# Designing a minibinder against a FliG domain protein

The target is the flagellar motor switch protein FliG C-terminal domain-containing protein from the Bacteroidota/Chlorobiota group.

Target sequence: MSSEGTERTAVVLSAIDKVSIAFDLKEEDASLSTDTLLTLMREALVQRIVALLNTNPERLMAILYRIDVSEEQVNEIFSTAMPPDVPDLLADLIIERQLRKAETRRYYKS

Starting binder sequence: NEEEEEKKKNKKIIKRLKDFVEKSVKKGVKAGKLAIRMVRVIVALQPKEVQEEVEKYLKKVEKKLAKKQ

Predicted starting complex, target first:
């Protein structure tokens, strides 16, 4: 595995960890590939967002504020997306943000 | 009876969503606006009776928030 592949793996695992902690997601089998782990985490995140919308929207609001996603992009999703698409779009926004933050942290640490 | 239990469930959902919006508006205009947007998404998956009742309430809250700006 190349140096870039190892750095990408670390970035993805860091983002998975951050999202899983923020949303209280179940840990997956560590022997799985990073692509599989990311896919499973995304599916769990979508389900958790649906559950929070249905049972505790105040909690979802608090997590979104704390996890440092763009307020503008969150408002845009809730305002313009078709309602059944909202959990998937929020999940993608959250994951994209956490991946970018993890990449930035690794870049400046070298 | 299933019809009566469904109406009770709908009333509970409506009250919960109204309470969420009221609490969020007390926190500020930004929180209130986001709460209104969130509730519109939440009710889209609910029966039409719930959607109509909640939307009527949300429009009243939006008018109040517009006056505060």
């Amino acid at each position: 595995m190349s140096s870039e592949g190892t750095e990408r793996t670390a970035v993805v695992l860091s983002a998975i960890d951050k999202v899983s902690i923020a949303f209280d997601l179940k840990e997956e089998d560590a022997s799985l590939s990073t692509d599989t782990l990311l896919t499973l985490m995304r599916e769990a995140l979508v389900q958790r967002i649906v559950a929070l919308l249905n049972t505790n929207p105040e909690r979802l609001m608090a997590i979104l504020y704390r996890i440092d996603v763009s307020e503008e992009q969150v408002n845009e999703i809730f305002s313009t997306a078709m309602p059944p698409d909202v959990p998937d779009l929020l999940a993608d926004l959250i994951i994209e943000r956490q991946l970018r933050k993890a990449e930035t942290r690794r870049y400046y640490k070298s | 009876n299933e019809e009566e239990e469904e109406k009770k469930k709908n009333k509970k959902i409506i009250k919960r969503l109204k309470d969420f919006v009221e609490k969020s508006v007390k926190k500020g205009v930004k929180a209130g606006k986001l709460a209104i947007r969130m509730v519109r998404v939440i009710v889209a998956l609910q029966p039409k009776e719930v959607q109509e009742e909640v939307e009527k309430y949300l429009k009243k809250v939006e008018k109040k928030l517009a006056k505060k700006q």

Every structure and effect on binding here comes from a prediction model and its scoring of the interface, with nothing measured.

1. What does K23R do in the binder's first helix, where Lys23 only grazes the target's Glu58? Computed binding goes up, and the mutant becomes the running best. Arg23 forms a salt bridge with Glu58, and this pairing of opposite charges probably accounts for the gain.

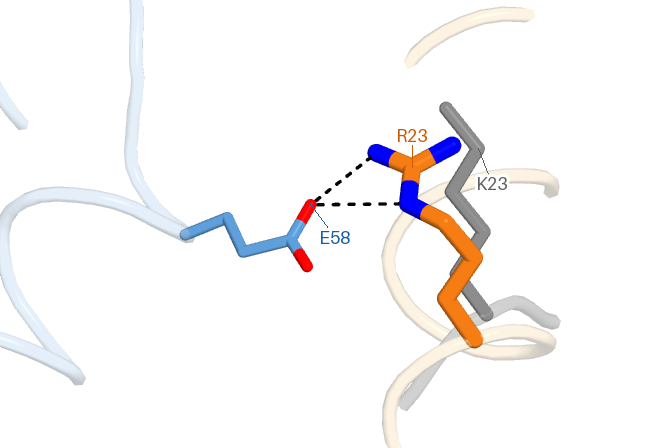
K23R is shown beside target Glu58, with the old side chain gray, the new one orange and the target's residues blue. Throughout, dashed lines are the polar contacts of just the one model drawn; the text goes by what most predictions agree on, which may be fewer bonds.

2. In the binder's second helix, Leu34 rests against target Met61 and Phe78, while Arg37 touches Phe78 and hydrogen-bonds to Ser79. How does L34H/R37M fare? It is far inferior by the score and is dropped. The model cannot place the binder with confidence. A polar histidine on a hydrophobic surface or the loss of arginine's hydrogen bond could be responsible, but the replacements are not tested apart.

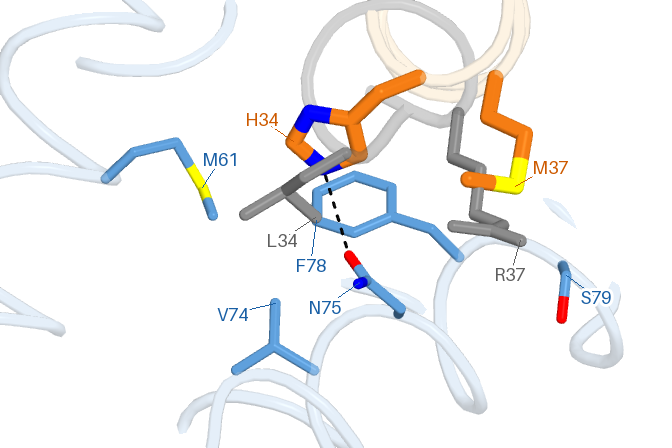
L34H/R37M is shown with target Met61, Val74, Asn75, Phe78 and Ser79.

3. Binder Ala31, in the second helix, just reaches target Met61. What happens with the much longer side chain of A31R? The mutant is expected to be a stronger binder and is carried forward. Arg31 lies against target Met61 and Tyr65, and binder Leu34 gains contact with Tyr65 and Val74. The benefit likely comes from covering more of this hydrophobic patch.

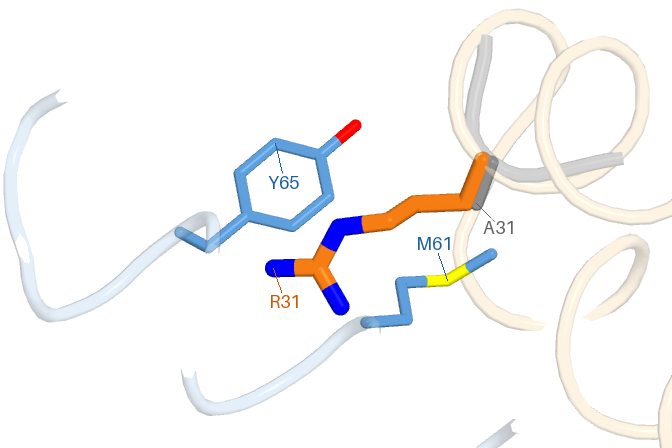
A31R is shown with target Met61 and Tyr65.

4. Binder Arg23 leans on target Glu58 and forms a salt bridge with it. Does going back to lysine, with R23K, matter now? Computed binding is about the same, so the running best keeps Arg23. This time Lys23 makes the salt bridge too, which suggests that forming the charge pair matters more than which basic residue supplies it.

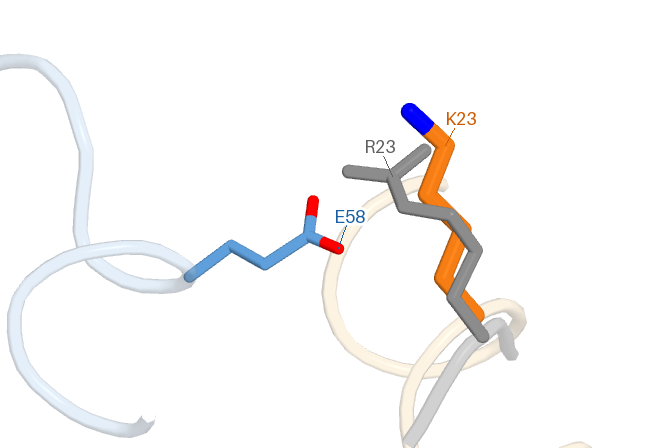
R23K is shown next to target Glu58.

5. What if R31F puts an aromatic ring where binder Arg31 meets target Met61 and Tyr65? The mutant is roughly level by the score, and Arg31 stays. Phe31 covers the same residues, although binder Arg37 loses a hydrogen bond to target Asn75. Position 31 therefore seems to contribute through bulk and reach more than through charge.

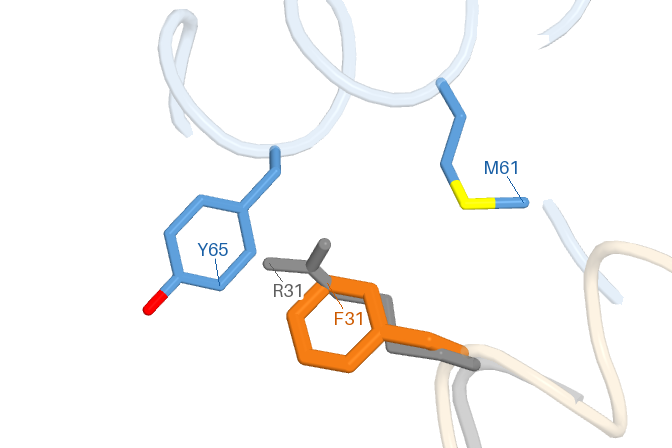
R31F is shown beside target Met61 and Tyr65.

6. Binder Arg16, in the first helix, brushes target Asn54 and Thr55, and binder Val41, in the second, sits against Phe78, Pro83 and Val86. What comes of R16M/V41K? The pair is computed to be favorable, and both replacements enter the running best. Met16 settles against target Thr55 and Pro57. Lys41 keeps valine's partners and adds a hydrogen bond to the backbone of target Ala81. Elsewhere, binder Leu45 gains contact with Pro83, while binder Leu34 leaves Phe78. Lysine's carbon chain can act as a hydrophobic surface while its amine reaches a backbone oxygen, but either replacement could be the source of the gain.

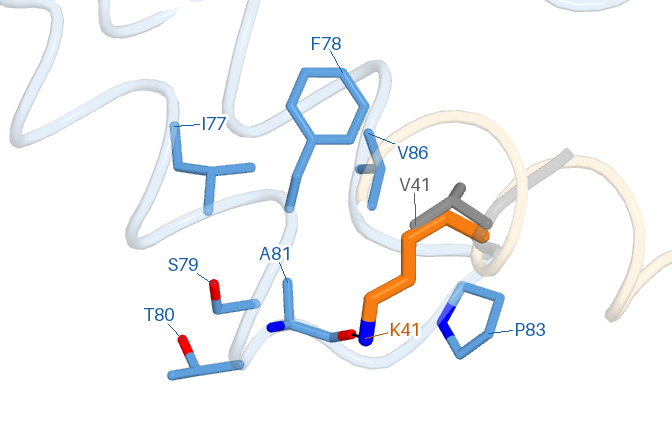
V41K is shown with target residues including Phe78, Ala81, Pro83 and Val86.

7. Binder Arg37 hydrogen-bonds to target Asn75 and Ser79 and touches Phe78, while Leu45, farther along the same helix, meets target Pro83 and Pro84. How does R37K/L45F compare? There is little change in computed binding, and neither replacement is kept. Both new residues retain the old partners, so each probably does much the same job. Binder Leu34 regains target Phe78, and binder Met16 loses Thr55.

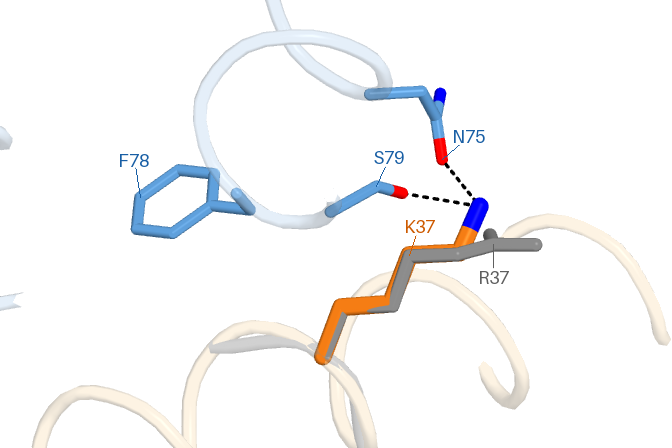
R37K is shown with target Asn75, Phe78 and Ser79.

8. Binder Phe20, in the first helix, covers target Pro57, Glu58 and Met61, and binder Leu34 contacts Met61, Val74 and Asn75. What follows when F20V/L34F shrinks one and enlarges the other? Computed binding goes down sharply, and the running best stands. Val20 no longer reaches Met61, while Phe34 touches Met61, Val74 and Phe78. New contacts appear elsewhere, including a salt bridge from binder Lys30 to target Glu71, so added contacts need not mean a better design. The cause may be a gap at position 20, an awkward fit at 34, or both.

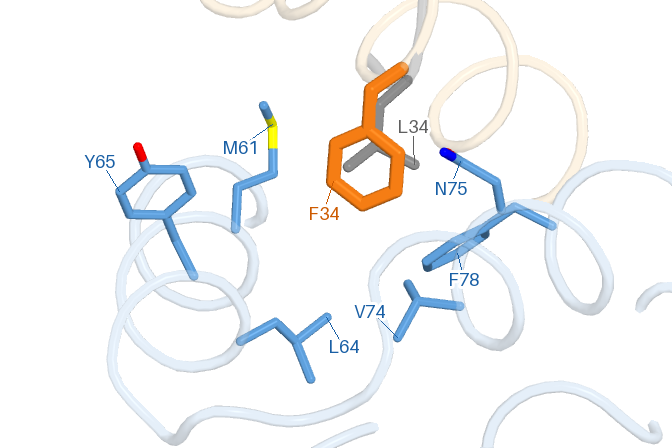
L34F is shown among target Met61, Leu64, Tyr65, Val74, Asn75 and Phe78.

9. Binder Met38, in the second helix, lies among target Pro57, Met61 and Phe78. What does M38K do with a side chain of similar length? It is computed to be highly unfavorable and is discarded. No reliable bound arrangement emerges. The likely problem is burying a charge among nonpolar residues, whereas the lysine at binder position 41 finds a partner for its amine.

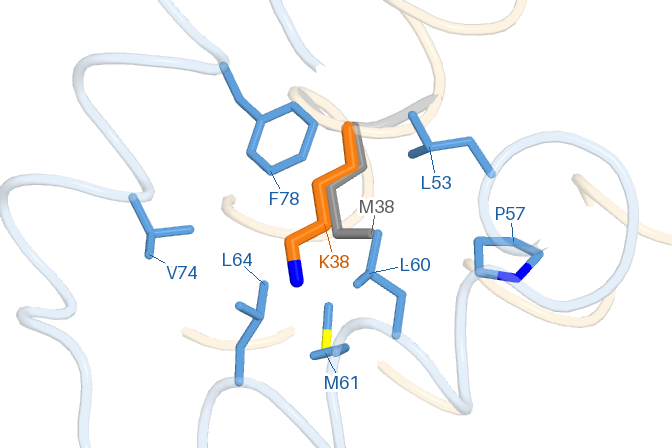
M38K is laid onto the earlier design's pose, with target residues including Pro57, Met61 and Phe78.

10. How does A44D turn out, given that Ala44 in the binder's second helix touches target Pro83? A weaker binder is expected, so alanine remains. Asp44 still meets Pro83, but binder Arg37 loses contact with target Phe78. A carboxylate is probably a poor neighbor for proline, which offers a nonpolar ring and no hydrogen-bond donor.

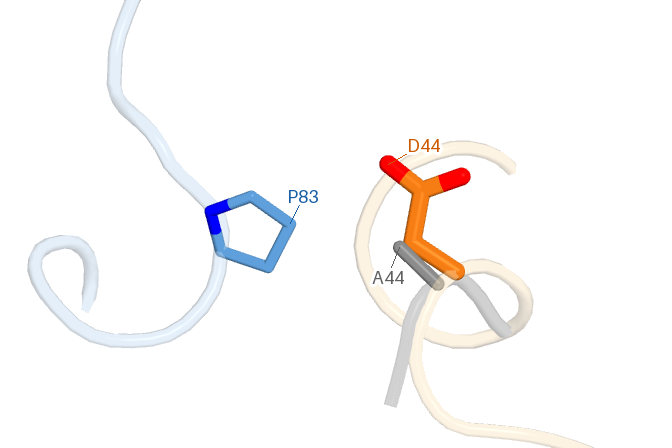
A44D is shown beside target Pro83.

11. Binder Ala35, in the second helix, makes only glancing contact with target Met61. What is the effect of A35W? By the score the mutant is far inferior, and it is set aside. Its placement on the target is uncertain, so contacts cannot explain the result. Plausibly, this position lacks room for tryptophan, even though position 31, a helical turn away, accepts large residues.

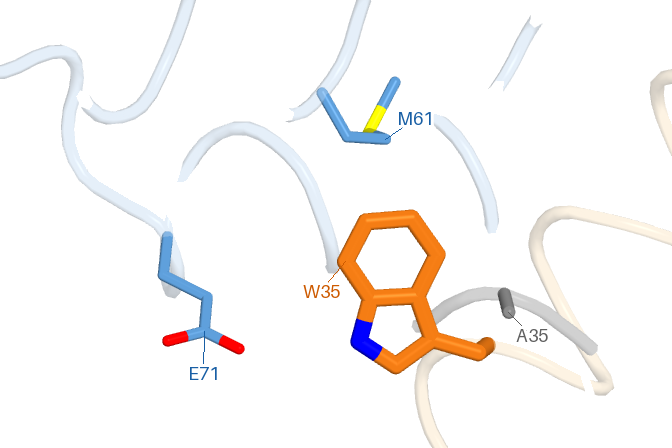
A35W is shown with target Met61 and Glu71.

12. Binder Arg37 engages target Asn75, Phe78 and Ser79, while Gln69, at the binder's tip, has no lasting contact with the target. Does R37K/Q69E make a difference? Computed binding hardly moves, and the running best is unchanged. Lys37 preserves the hydrogen bonds and the contact with Phe78. Glu69 finds no steady partner, which is probably why its charge matters little.

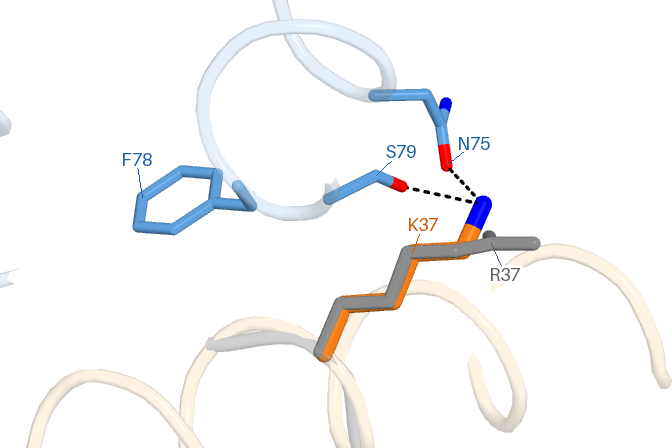
R37K is shown beside target Asn75, Phe78 and Ser79.

13. What about K12A/R37K, which joins the same replacement at Arg37 to one at Lys12, a first-helix binder residue with no regular target partner? The mutant is expected to bind about as well and is not adopted. Ala12 is likewise unengaged, and Lys37 again keeps arginine's contacts. The side chain at position 12 appears to add little to the interface.

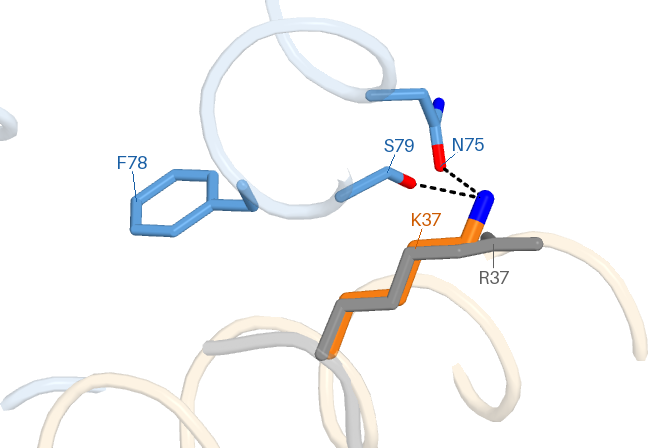
Target Asn75, Phe78 and Ser79 are drawn around R37K.

14. Returning to binder Met38 and its target neighbors Pro57, Met61 and Phe78, how does the negative charge of M38E fare? Computed binding goes down steeply, and methionine is retained. As with lysine, the model finds no dependable way to seat the binder. Since both charges do badly, this site probably needs a nonpolar side chain.

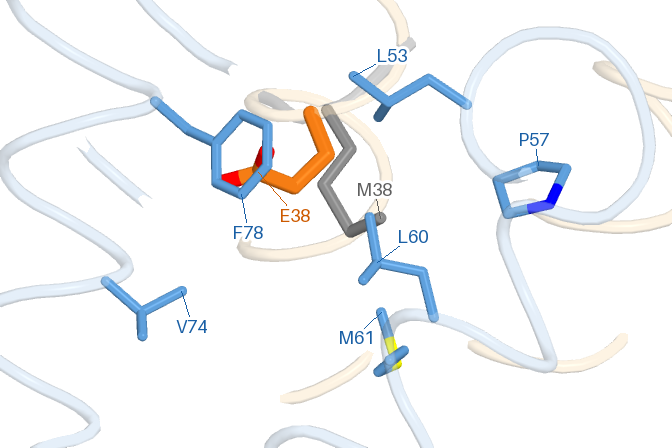
M38E is laid onto the earlier design's pose, with target Leu53, Pro57, Leu60, Met61, Val74 and Phe78.

15. Binder Ser24, in the first helix, skims target Met61, and binder Arg37 still meets Asn75, Phe78 and Ser79. Where does S24A/R37K land? It is about even by the score, so the running best holds. Ala24 remains at the edge of Met61, and Lys37 keeps the same partners. Binder Lys27 loses a salt bridge to target Glu58 at no evident cost, perhaps because binder Arg23 already pairs with that residue.

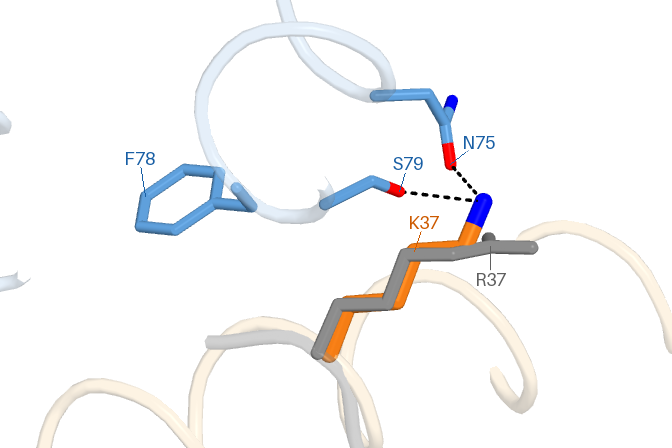
R37K is drawn with target Asn75, Phe78 and Ser79.

16. Binder Ala35 lightly touches target Met61, while binder Lys41 lies along Phe78, Pro83 and Val86 and hydrogen-bonds to the Ala81 backbone. What does A35P/K41A bring? The mutant is expected to be a much weaker binder and is rejected. Pro35 rests against Met61, but Ala41 keeps only Phe78, and binder Arg23 and Arg37 lose their close packing with target Glu58 and Phe78, respectively. Proline may distort the helix, and alanine seems too short to reach the target's loop, though their effects cannot be separated.

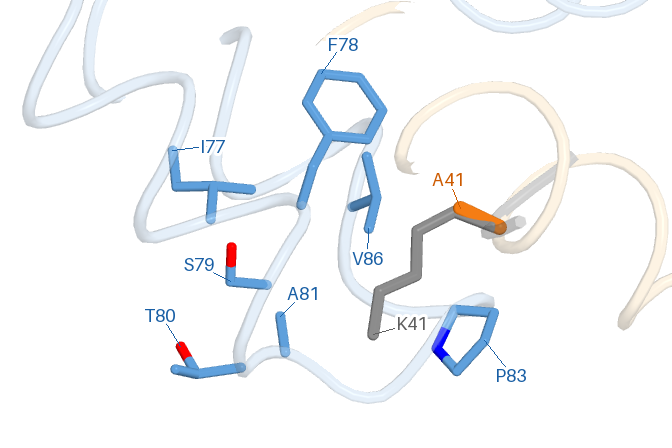
K41A is shown with target residues including Phe78, Ala81, Pro83 and Val86.

The best design overall is mutant 6, which carries R16M/K23R/A31R/V41K. It is far superior to the starting binder by the score, and its interface is predicted with confidence.

Final binder sequence: NEEEEEKKKNKKIIKMLKDFVERSVKKGVKRGKLAIRMVRKIVALQPKEVQEEVEKYLKKVEKKLAKKQ

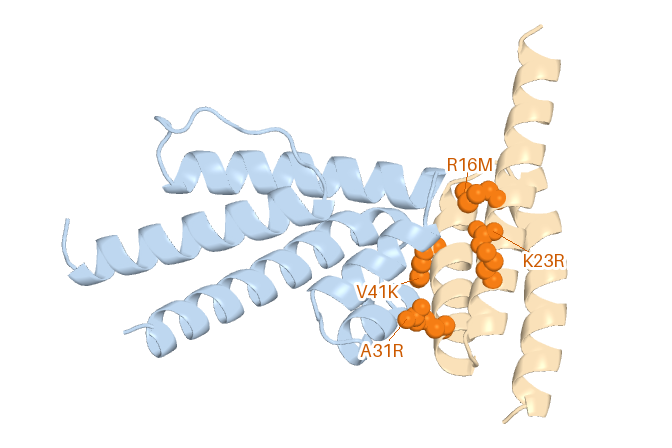
The whole final complex is shown with the target pale blue, the binder pale orange and the side chains that differ from the start as orange spheres.

The predictions favor a binder that covers the target's hydrophobic surface around Pro57, Met61 and Phe78. Binder Met38 is central to this, flanked by Phe20, Leu34 and Ile42, although Ile42 is never varied. A large residue at binder position 31, either arginine or phenylalanine, extends the cover to target Tyr65. At the target's Pro83 loop, the favored binder residues are nonpolar: alanine at 44, and leucine or phenylalanine at 45.

Around this core, the predictions favor long basic side chains that have polar partners. Arginine or lysine serves at binder position 23 for target Glu58, and at 37 for Asn75 and Ser79. Binder Lys41, which reaches the backbone of target Ala81, is favored together with binder Met16.

The replacements to avoid in the binder are a charge of either sign at 38, tryptophan at 35 and, less severely, aspartate at 44. The pairs L34H/R37M, F20V/L34F and A35P/K41A are also computed to be highly unfavorable, which argues for keeping the hydrophobic core, its neighboring hydrogen bonds and the second helix intact.